The target was a bacterial VRR-NUC domain-containing protein.

Target sequence: MSSTPEGKVKKDIKKLLDEAGFWRAGAKQPDIPVAGSYYMPVQNGMGVIGIPDFVGVAWGGRRFDIEAKAPGEAPTPNQLKRHEEIVAAGGIVLVVDDVSKLAEFFNDHPPNEPWEPPCR

Starting nanobody, numbered sequentially rather than by an antibody scheme: QVQLVESGGGLVQAGGSLRLSCAASGFIIEKFANYWYRQAPGKEREWVAAISARGDKTEYADSVKGRFTISRDNAKNTVYLQMNSLKPEDTAVYYCYVPAFFGYWGQGTQVTVSA

In silico complex, binder last:
């Protein structure tokens, strides 16, 4: 069975994170300097609806979340609510529908260095 | 400072057209998907249109398909919404949304469509 377009993006994001030195929860330590950490919340019917696909820490201790979407798809209303909660607490959220743009983002803002996104 | 500034709203008769603009400063919108949302009085904010981060794919809510067109000019750091065949039910405040680091929303621009 073919994967969904969103599923493809999600797999690509995971690959990028692993290759960039993010330490995935429960995995062995990366062979390159650790860029950050992450885990992927498991959907088992007991979690909060709309939680982003990736949750982690980078940029000197900053919480980040990544929401994978098929190209051009918008976050659902529940996802937007979760994004608002995360941002209100000082975390960042990235909605990613193209993994190459996430790679560019990491080049511009290396995850292993402290960084403060511009405030609104 | 990050700013998203919408413009182009106004009062228009049913069947008319408007072009909304959302000019961004303080970050590069080309790296992110861009969206238009709208909110009518007493209603939840609803999604209207999207353009992918790559810029090669657009999506629309069923209620606006065939009438609205989202586009982006990366050189001007601006996203647009061309709204044709406007109906009274399109009356709302229209918001630009770029889900970058903090999820940036514009201040909104009012669109009022009279019968």
């Amino acid at each position: 069975m073919s994967s969904t377009p969103e599923g493809k993006v999600k797999k690509d994001i995971k690959k990028l994170l692993d290759e960039a030195g993010f330490w995935r929860a429960g995995a062995k330590q990366p062979d390159i300097p650790v860029a950050g950490s992450y885990y992927m919340p498991v959907q088992n019917g007991m979690g909060v609806i709309g939680i982003p696909d990736f949750v982690g820490v980078a940029w000197g201790g900053r919480r980040f979340d990544i929401e994978a979407k098929a190209p051009g798809e918008a976050p659902t209303p529940n996802q937007l609510k979760r994004h608002e909660e995360i941002v209100a607490a000082g975390g960042i959220v990235l909605v990613v529908d193209d993994v190459s743009k996430l790679a560019e983002f990491f080049n511009d803002h290396p995850p292993n260095e402290p960084w403060e996104p511009p405030c609104r | 400072q990050v700013q998203l500034v919408e413009s182009g709203g106004g009062l228009v008769q049913a069947g008319g057209s408007l072009r909304l603009s959302c000019a961004a400063s303080g970050f590069i919108i080309e790296k992110f998907a861009n969206y238009w949302y709208r909110q009518a009085p007493g209603k939840e904010r609803e999604w209207v249109a999207a353009i992918s981060a790559r810029g090669d794919k657009t999506e629309y809510a069923d209620s606006v398909k065939g009438r609205f067109t989202i586009s982006r000019d990366n050189a001007k750091n601006t996203v647009y919404l061309q709204m044709n065949s406007l109906k009274p039910e399109d009356t709302a405040v229209y918001y630009c949304y770029v889900p970058a680091f903090f999820g940036y929303w514009g201040q909104g621009t009012q669109v009022t469509v009279s019968a």

All structures and outcomes described here were computed, not measured in experiments.

## Design 1

The binder mutations were Tyr35Leu, Lys57Arg, Phe101Val and Phe102Leu. Tyr35 in CDR1 had hydrogen-bonded to the target's Glu73 backbone, and Lys57 in CDR2 had touched target Pro71. Both CDR3 phenylalanines had rested on a hydrophobic patch around target Ile92 and Pro118. On this prediction, the mutations would make binding far weaker. No reliable pose emerged, perhaps because several aromatic anchors went at once.

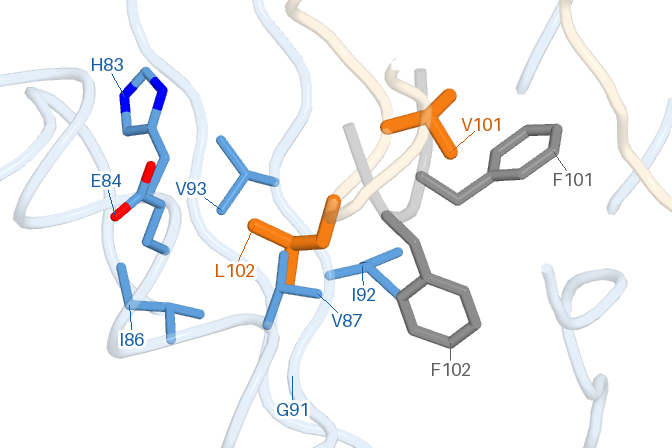
Phe102Leu and Phe101Val laid onto the parent's pose near target Val87, Ile92 and Val93, with old side chains gray, new ones orange and target residues blue. Here and below, any dashes link polar atoms that lie close in one sampled model; a bond that most other predictions lack is treated as absent in the text.

## Design 2

Ala100Tyr and Tyr104Met altered CDR3. Ala100 had grazed target Val93, while Tyr104 had hydrogen-bonded to the target's Pro118 backbone and leaned on its Arg120. The variant was predicted to engage the target much less strongly than the parent did, and its placement was uncertain. Tyrosine may have been too bulky at 100, and methionine lacked the ring and hydroxyl of Tyr104.

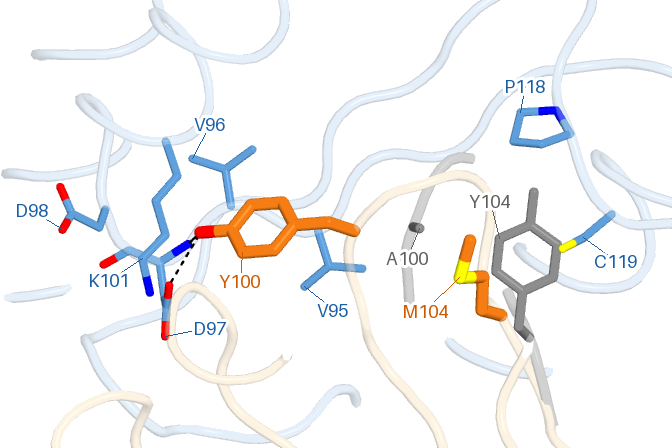
Ala100Tyr and Tyr104Met near target Val95, Asp97 and Pro118.

## Design 3

Lys31Arg in CDR1 was paired with Phe102Leu. Lys31 had formed salt bridges with target Glu104 and Asp108, and Phe102 had covered target Val87, Ile92 and Pro117 through Cys119. The pair was probably neutral for modelled binding, and the parent was kept. Arg31 preserved the salt bridges and packed against target Glu104, but approached the like charge of target Lys101. Leu102 made only faint contacts, so small gains and losses may have cancelled.

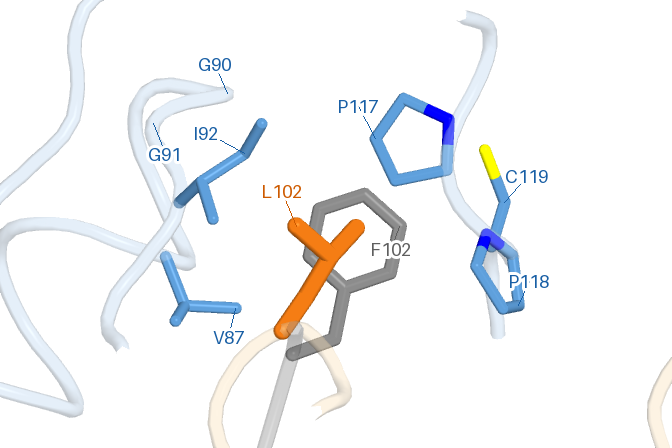
Phe102Leu near target Val87, Ile92 and Pro118.

## Design 4

Phe32Leu changed a CDR1 residue that had brushed target Phe105, and Arg54Gly removed a CDR2 salt bridge to target Asp98. Predicted affinity was sharply reduced, with no dependable pose. Leucine may have filled the space beside target Phe105 poorly, or glycine may have loosened CDR2.

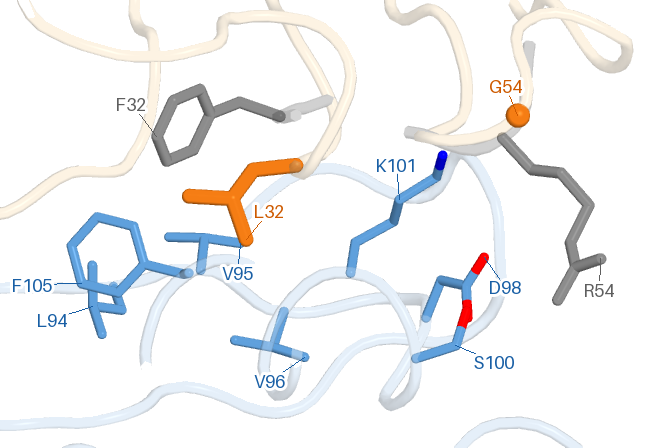
Phe32Leu and Arg54Gly near target Leu94, Asp98 and Phe105.

## Design 5

This design combined Phe32Met, Tyr35Phe, Ser52Asp and Ala53Pro. Phe32 had lightly met target Phe105, and Ser52 had touched target Pro71. Tyr35 and Ala53 had hydrogen-bonded to target Glu73 and Asp97, respectively. Binding was predicted to be weaker, and the pose was unresolved. Lost hydrogen bonds were a plausible cause, since phenylalanine has no hydroxyl and proline no backbone NH.

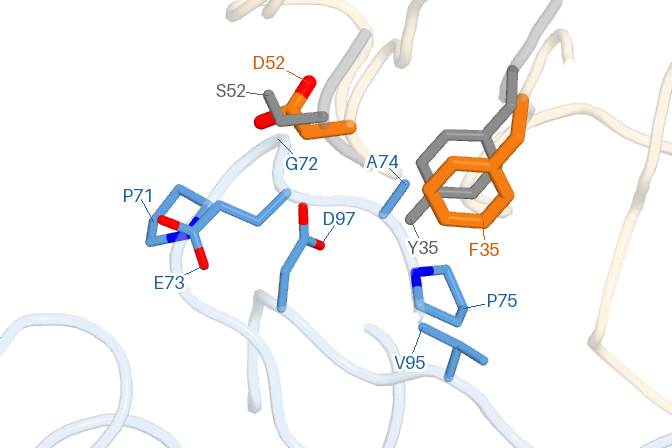
Tyr35Phe and Ser52Asp near target Pro71, Glu73 and Asp97.

## Design 6

Phe32Tyr, Arg54Ser, Tyr97Trp and Phe101Leu spanned all three CDRs. The old residues had contacted, in order, the target's Phe105 (faintly), Asp98, Leu80 and hydrophobic patch. The variant engaged the target far less strongly than the parent in the prediction, without a settled pose. Losing the ring at 101 was one suspect among the four mutations.

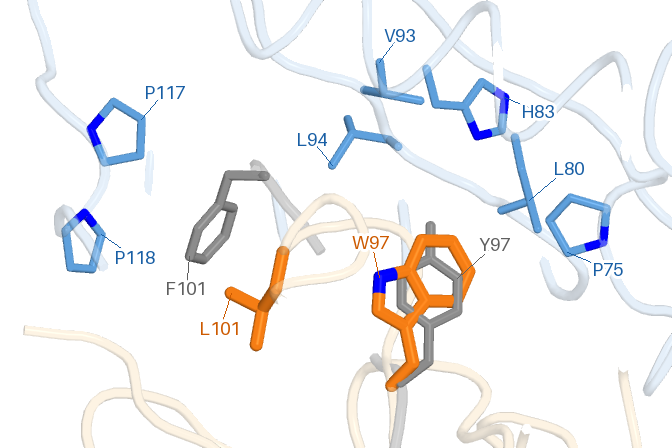
Phe101Leu and Tyr97Trp laid onto the parent's pose near target Leu80, His83 and Leu94.

## Design 7

Phe32Tyr and Phe101Leu were tested without the other two. Phe32 had just reached target Phe105, whereas Phe101 had nestled among target Ile92, Leu94, Phe105, Trp115, Pro117 and Pro118. This was probably a worse binder by the computation, again without a trustworthy pose. Leucine may have underfilled that broad pocket, or the Tyr32 hydroxyl may have suited its nonpolar surroundings poorly.

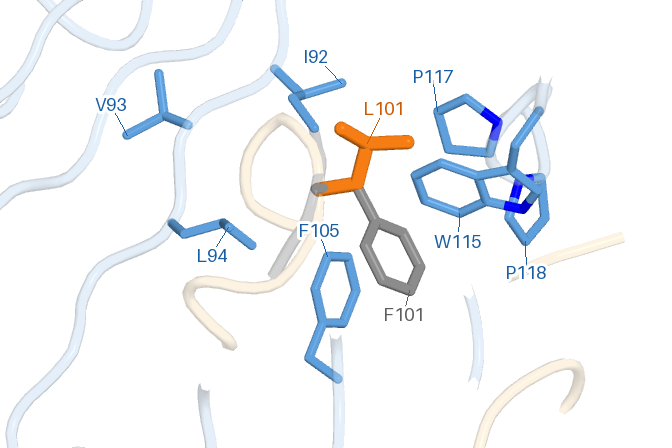
Phe101Leu laid onto the parent's pose among target Leu94, Phe105 and Trp115.

## Design 8

Glu30Leu in CDR1 accompanied Gly103His in CDR3. Glu30 had skimmed target Lys101, and Gly103 had no lasting target contact. Expected affinity fell steeply, and no convincing pose was found. The old contacts did not explain this, though histidine may have crowded the loop.

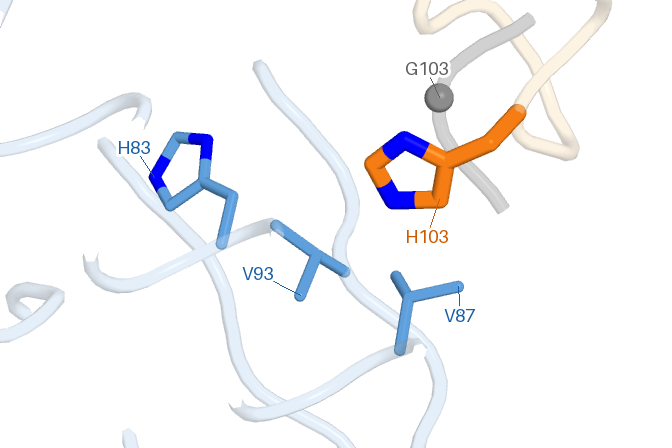
Gly103His near target His83, Val87 and Val93.

## Design 9

The mutations were Gly26Asp, Ala50Phe, Arg54Ile and Phe102Met. Gly26 had grazed target Pro118, Ala50 had sat against target Gly72, Arg54 had paired with target Asp98, and Phe102 had lain on the hydrophobic patch. On this prediction, binding would be weaker. With no firm pose the cause was unclear, but phenylalanine may not have fitted so near the target's Gly72 backbone.

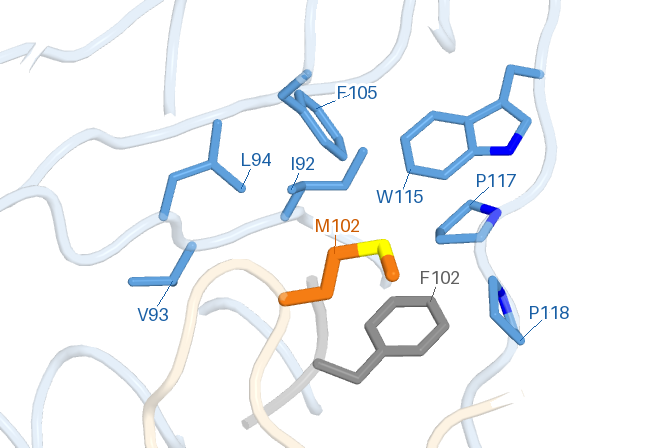
Phe102Met near target Ile92, Pro117 and Pro118.

## Design 10

Ser52Asp and Glu59Tyr changed CDR2 residues that had touched target Pro71 and Gly72, respectively. The variant was modelled as engaging the target less strongly than the parent, with its position in doubt. Target Asp97 may have repelled Asp52, a mutation shared with design 5 but never tested alone.

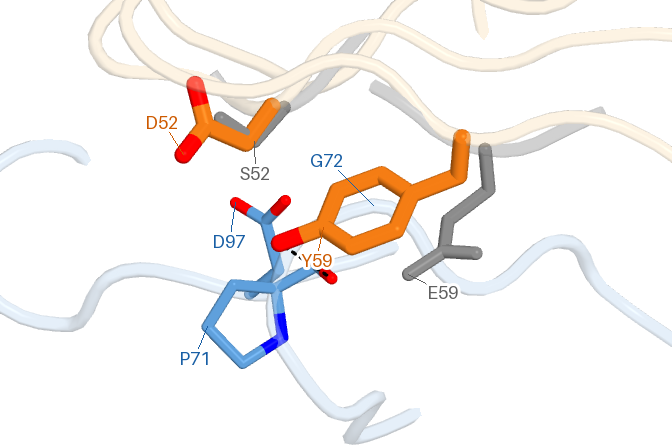
Ser52Asp and Glu59Tyr near target Pro71, Gly72 and Asp97.

## Design 11

Ser52Tyr enlarged the residue against target Pro71, and Phe102Val shrank the one against target Val87 and Ile92. The prediction marked this as probably a much worse binder and gave no stable pose. Tyrosine may have crowded the target loop, or valine may have been too short for the patch.

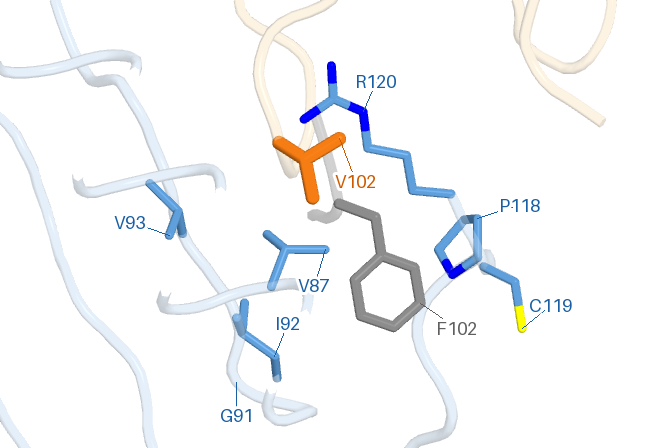
Phe102Val near target Val87, Ile92 and Pro118.

## Design 12

Phe32Ile came with Phe101Asp, Phe102Trp and Tyr104Ser. Phe32 had brushed target Phe105, and the CDR3 aromatics had covered the hydrophobic patch and target Arg120. Computed affinity was greatly reduced, with no credible pose. Burying the charge of Asp101 among nonpolar target residues was a likely cost, though not an isolated one.

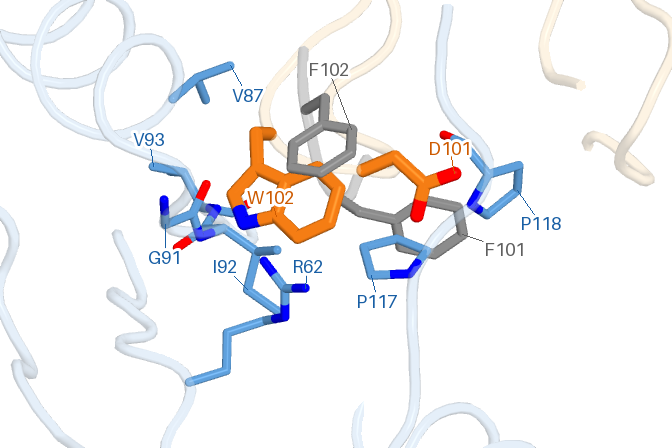
Phe102Trp and Phe101Asp laid onto the parent's pose near target Val87, Ile92 and Pro118.

## Design 13

Phe32Trp was paired with Pro99Gly in CDR3. Phe32 had made only slight contact with target Phe105, and Pro99 had rested on target Val95. On this prediction, the pair would make binding stronger, and the design became the parent.

Trp32 packed against target Leu94 and Phe105, apparently filling space that the smaller residues had left open. Gly99 formed a backbone hydrogen bond with target Val95, plausibly because glycine supplies the NH that proline lacks. Binder Tyr37 and Tyr97 gained hydrogen bonds to target Pro75 and His83, while Tyr104 lost its bond to target Pro118. Neither mutation could be credited alone.

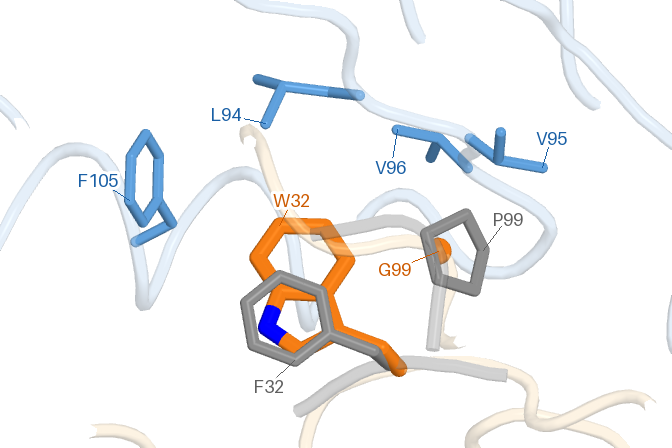
Phe32Trp and Pro99Gly near target Leu94, Val95 and Phe105.

## Design 14

Lys31Arg and Ala50Ser were made on the new parent. Lys31 had bridged to target Glu104 and Asp108, and Ala50 had touched target Gly72. The variant was predicted to engage the target more strongly than the parent did, and both mutations were carried forward.

Arg31 retained the salt bridges and added packing on target Glu104. Ser50 hydrogen-bonded to the target's Gly72 backbone, suggesting that a small donor suited this close approach. Lys31Arg had earlier been part of a neutral pair, so its share was uncertain.

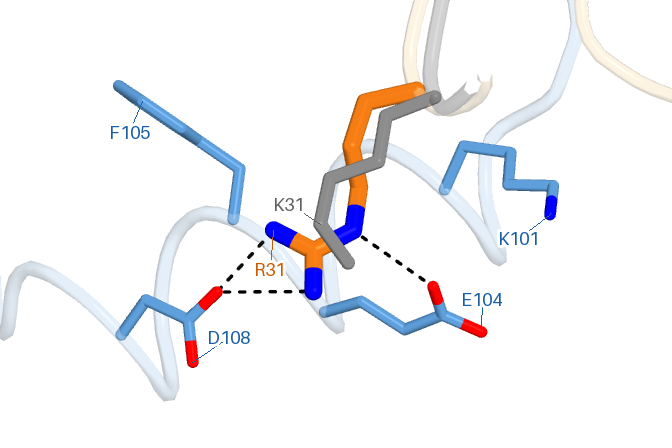
Lys31Arg near target Lys101, Glu104 and Asp108.

## Design 15

Ser50Asn and Arg54Lys changed the CDR2 residues that had hydrogen-bonded to target Gly72 and formed a salt bridge with target Asp98. This was probably a far worse binder, according to the prediction, and it was dropped.

Asn50 kept the hydrogen bond, but Lys54 only grazed target Asp98. Binder Tyr35 and Phe102 also lost packing on target Glu73 and Pro118. The larger asparagine may have shifted the fit, though the contacts did not clearly explain so large a decline.

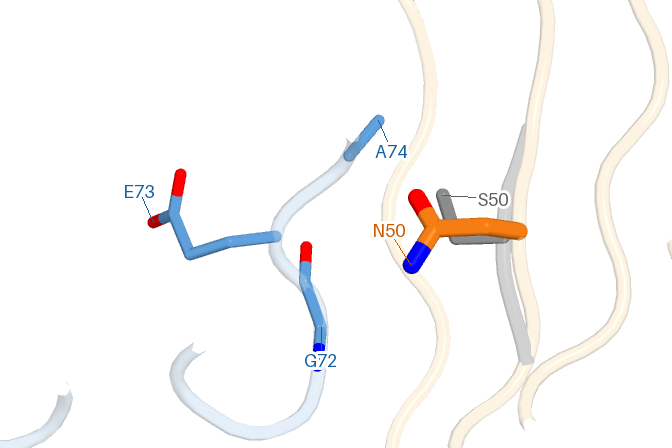
Ser50Asn near target Gly72, Glu73 and Ala74.

## Design 16

Arg54Ala was combined with Phe101Tyr, Phe102Leu and Gly103Ser. In the parent, Arg54 had paired with target Asp98, and Phe101 had contacted target Leu94, Phe105, Trp115 and Pro118. Phe102 had touched only target Pro118, and Gly103 had skimmed target Val87. Predicted affinity improved, and all four mutations were kept.

Tyr101 preserved the backbone hydrogen bond to target Val93 and exchanged contact with target Leu94 for Ile92 and Pro117. Leu102 packed on target Val87, Pro117 and Arg120, while Ala54 and Ser103 made only light contacts. Binder Val2 regained a backbone hydrogen bond with target Cys119, and Tyr97 lost its bond to target His83. Better CDR3 packing may have driven the gain, and the salt bridge at 54 appeared dispensable in this setting.

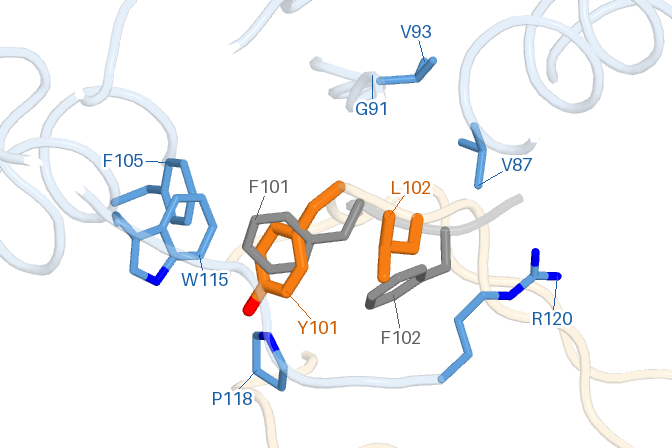
Phe101Tyr and Phe102Leu near target Val87, Phe105, Trp115 and Pro118.

## Final design and target preferences

Design 16 was the best overall, with a confidently modelled interface and far stronger predicted binding than the starting nanobody. It carried Lys31Arg, Phe32Trp, Ala50Ser, Arg54Ala, Pro99Gly, Phe101Tyr, Phe102Leu and Gly103Ser.

Final sequence: QVQLVESGGGLVQAGGSLRLSCAASGFIIERWANYWYRQAPGKEREWVASISAAGDKTEYADSVKGRFTISRDNAKNTVYLQMNSLKPEDTAVYYCYVGAYLSYWGQGTQVTVSA

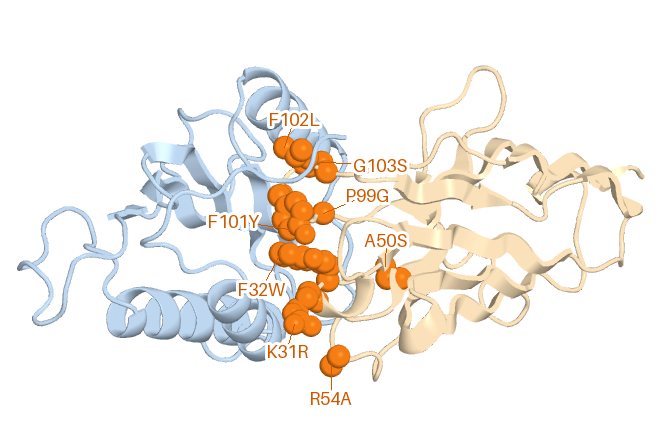
The final complex, with the target pale blue, the binder pale orange and side chains that differ from the start shown as orange spheres.

The predictions favored covering the target's hydrophobic patch with phenylalanine or tyrosine at binder position 101, leucine or phenylalanine at 102, and tryptophan at 32. Binder Gly99 and the backbone at 101 paired with the target's Val93 to Val95 strand, and a positive side chain at 31 met target Glu104 and Asp108.

Along the target's Pro71 to Pro75 loop, the preferred designs had Tyr35 and small residues at 50 and 52, with serine supplying a hydrogen bond at 50. They also kept Tyr37 and Tyr97 on target Leu80, and Tyr104 beside target Arg120.

Because mutations always came in groups, the cautions were tentative. The predictions disfavored designs with nonaromatic residues at 32, 101 or 104, no hydroxyl at 35, larger side chains at 50 or 52, or bulky rings at 100 or 103.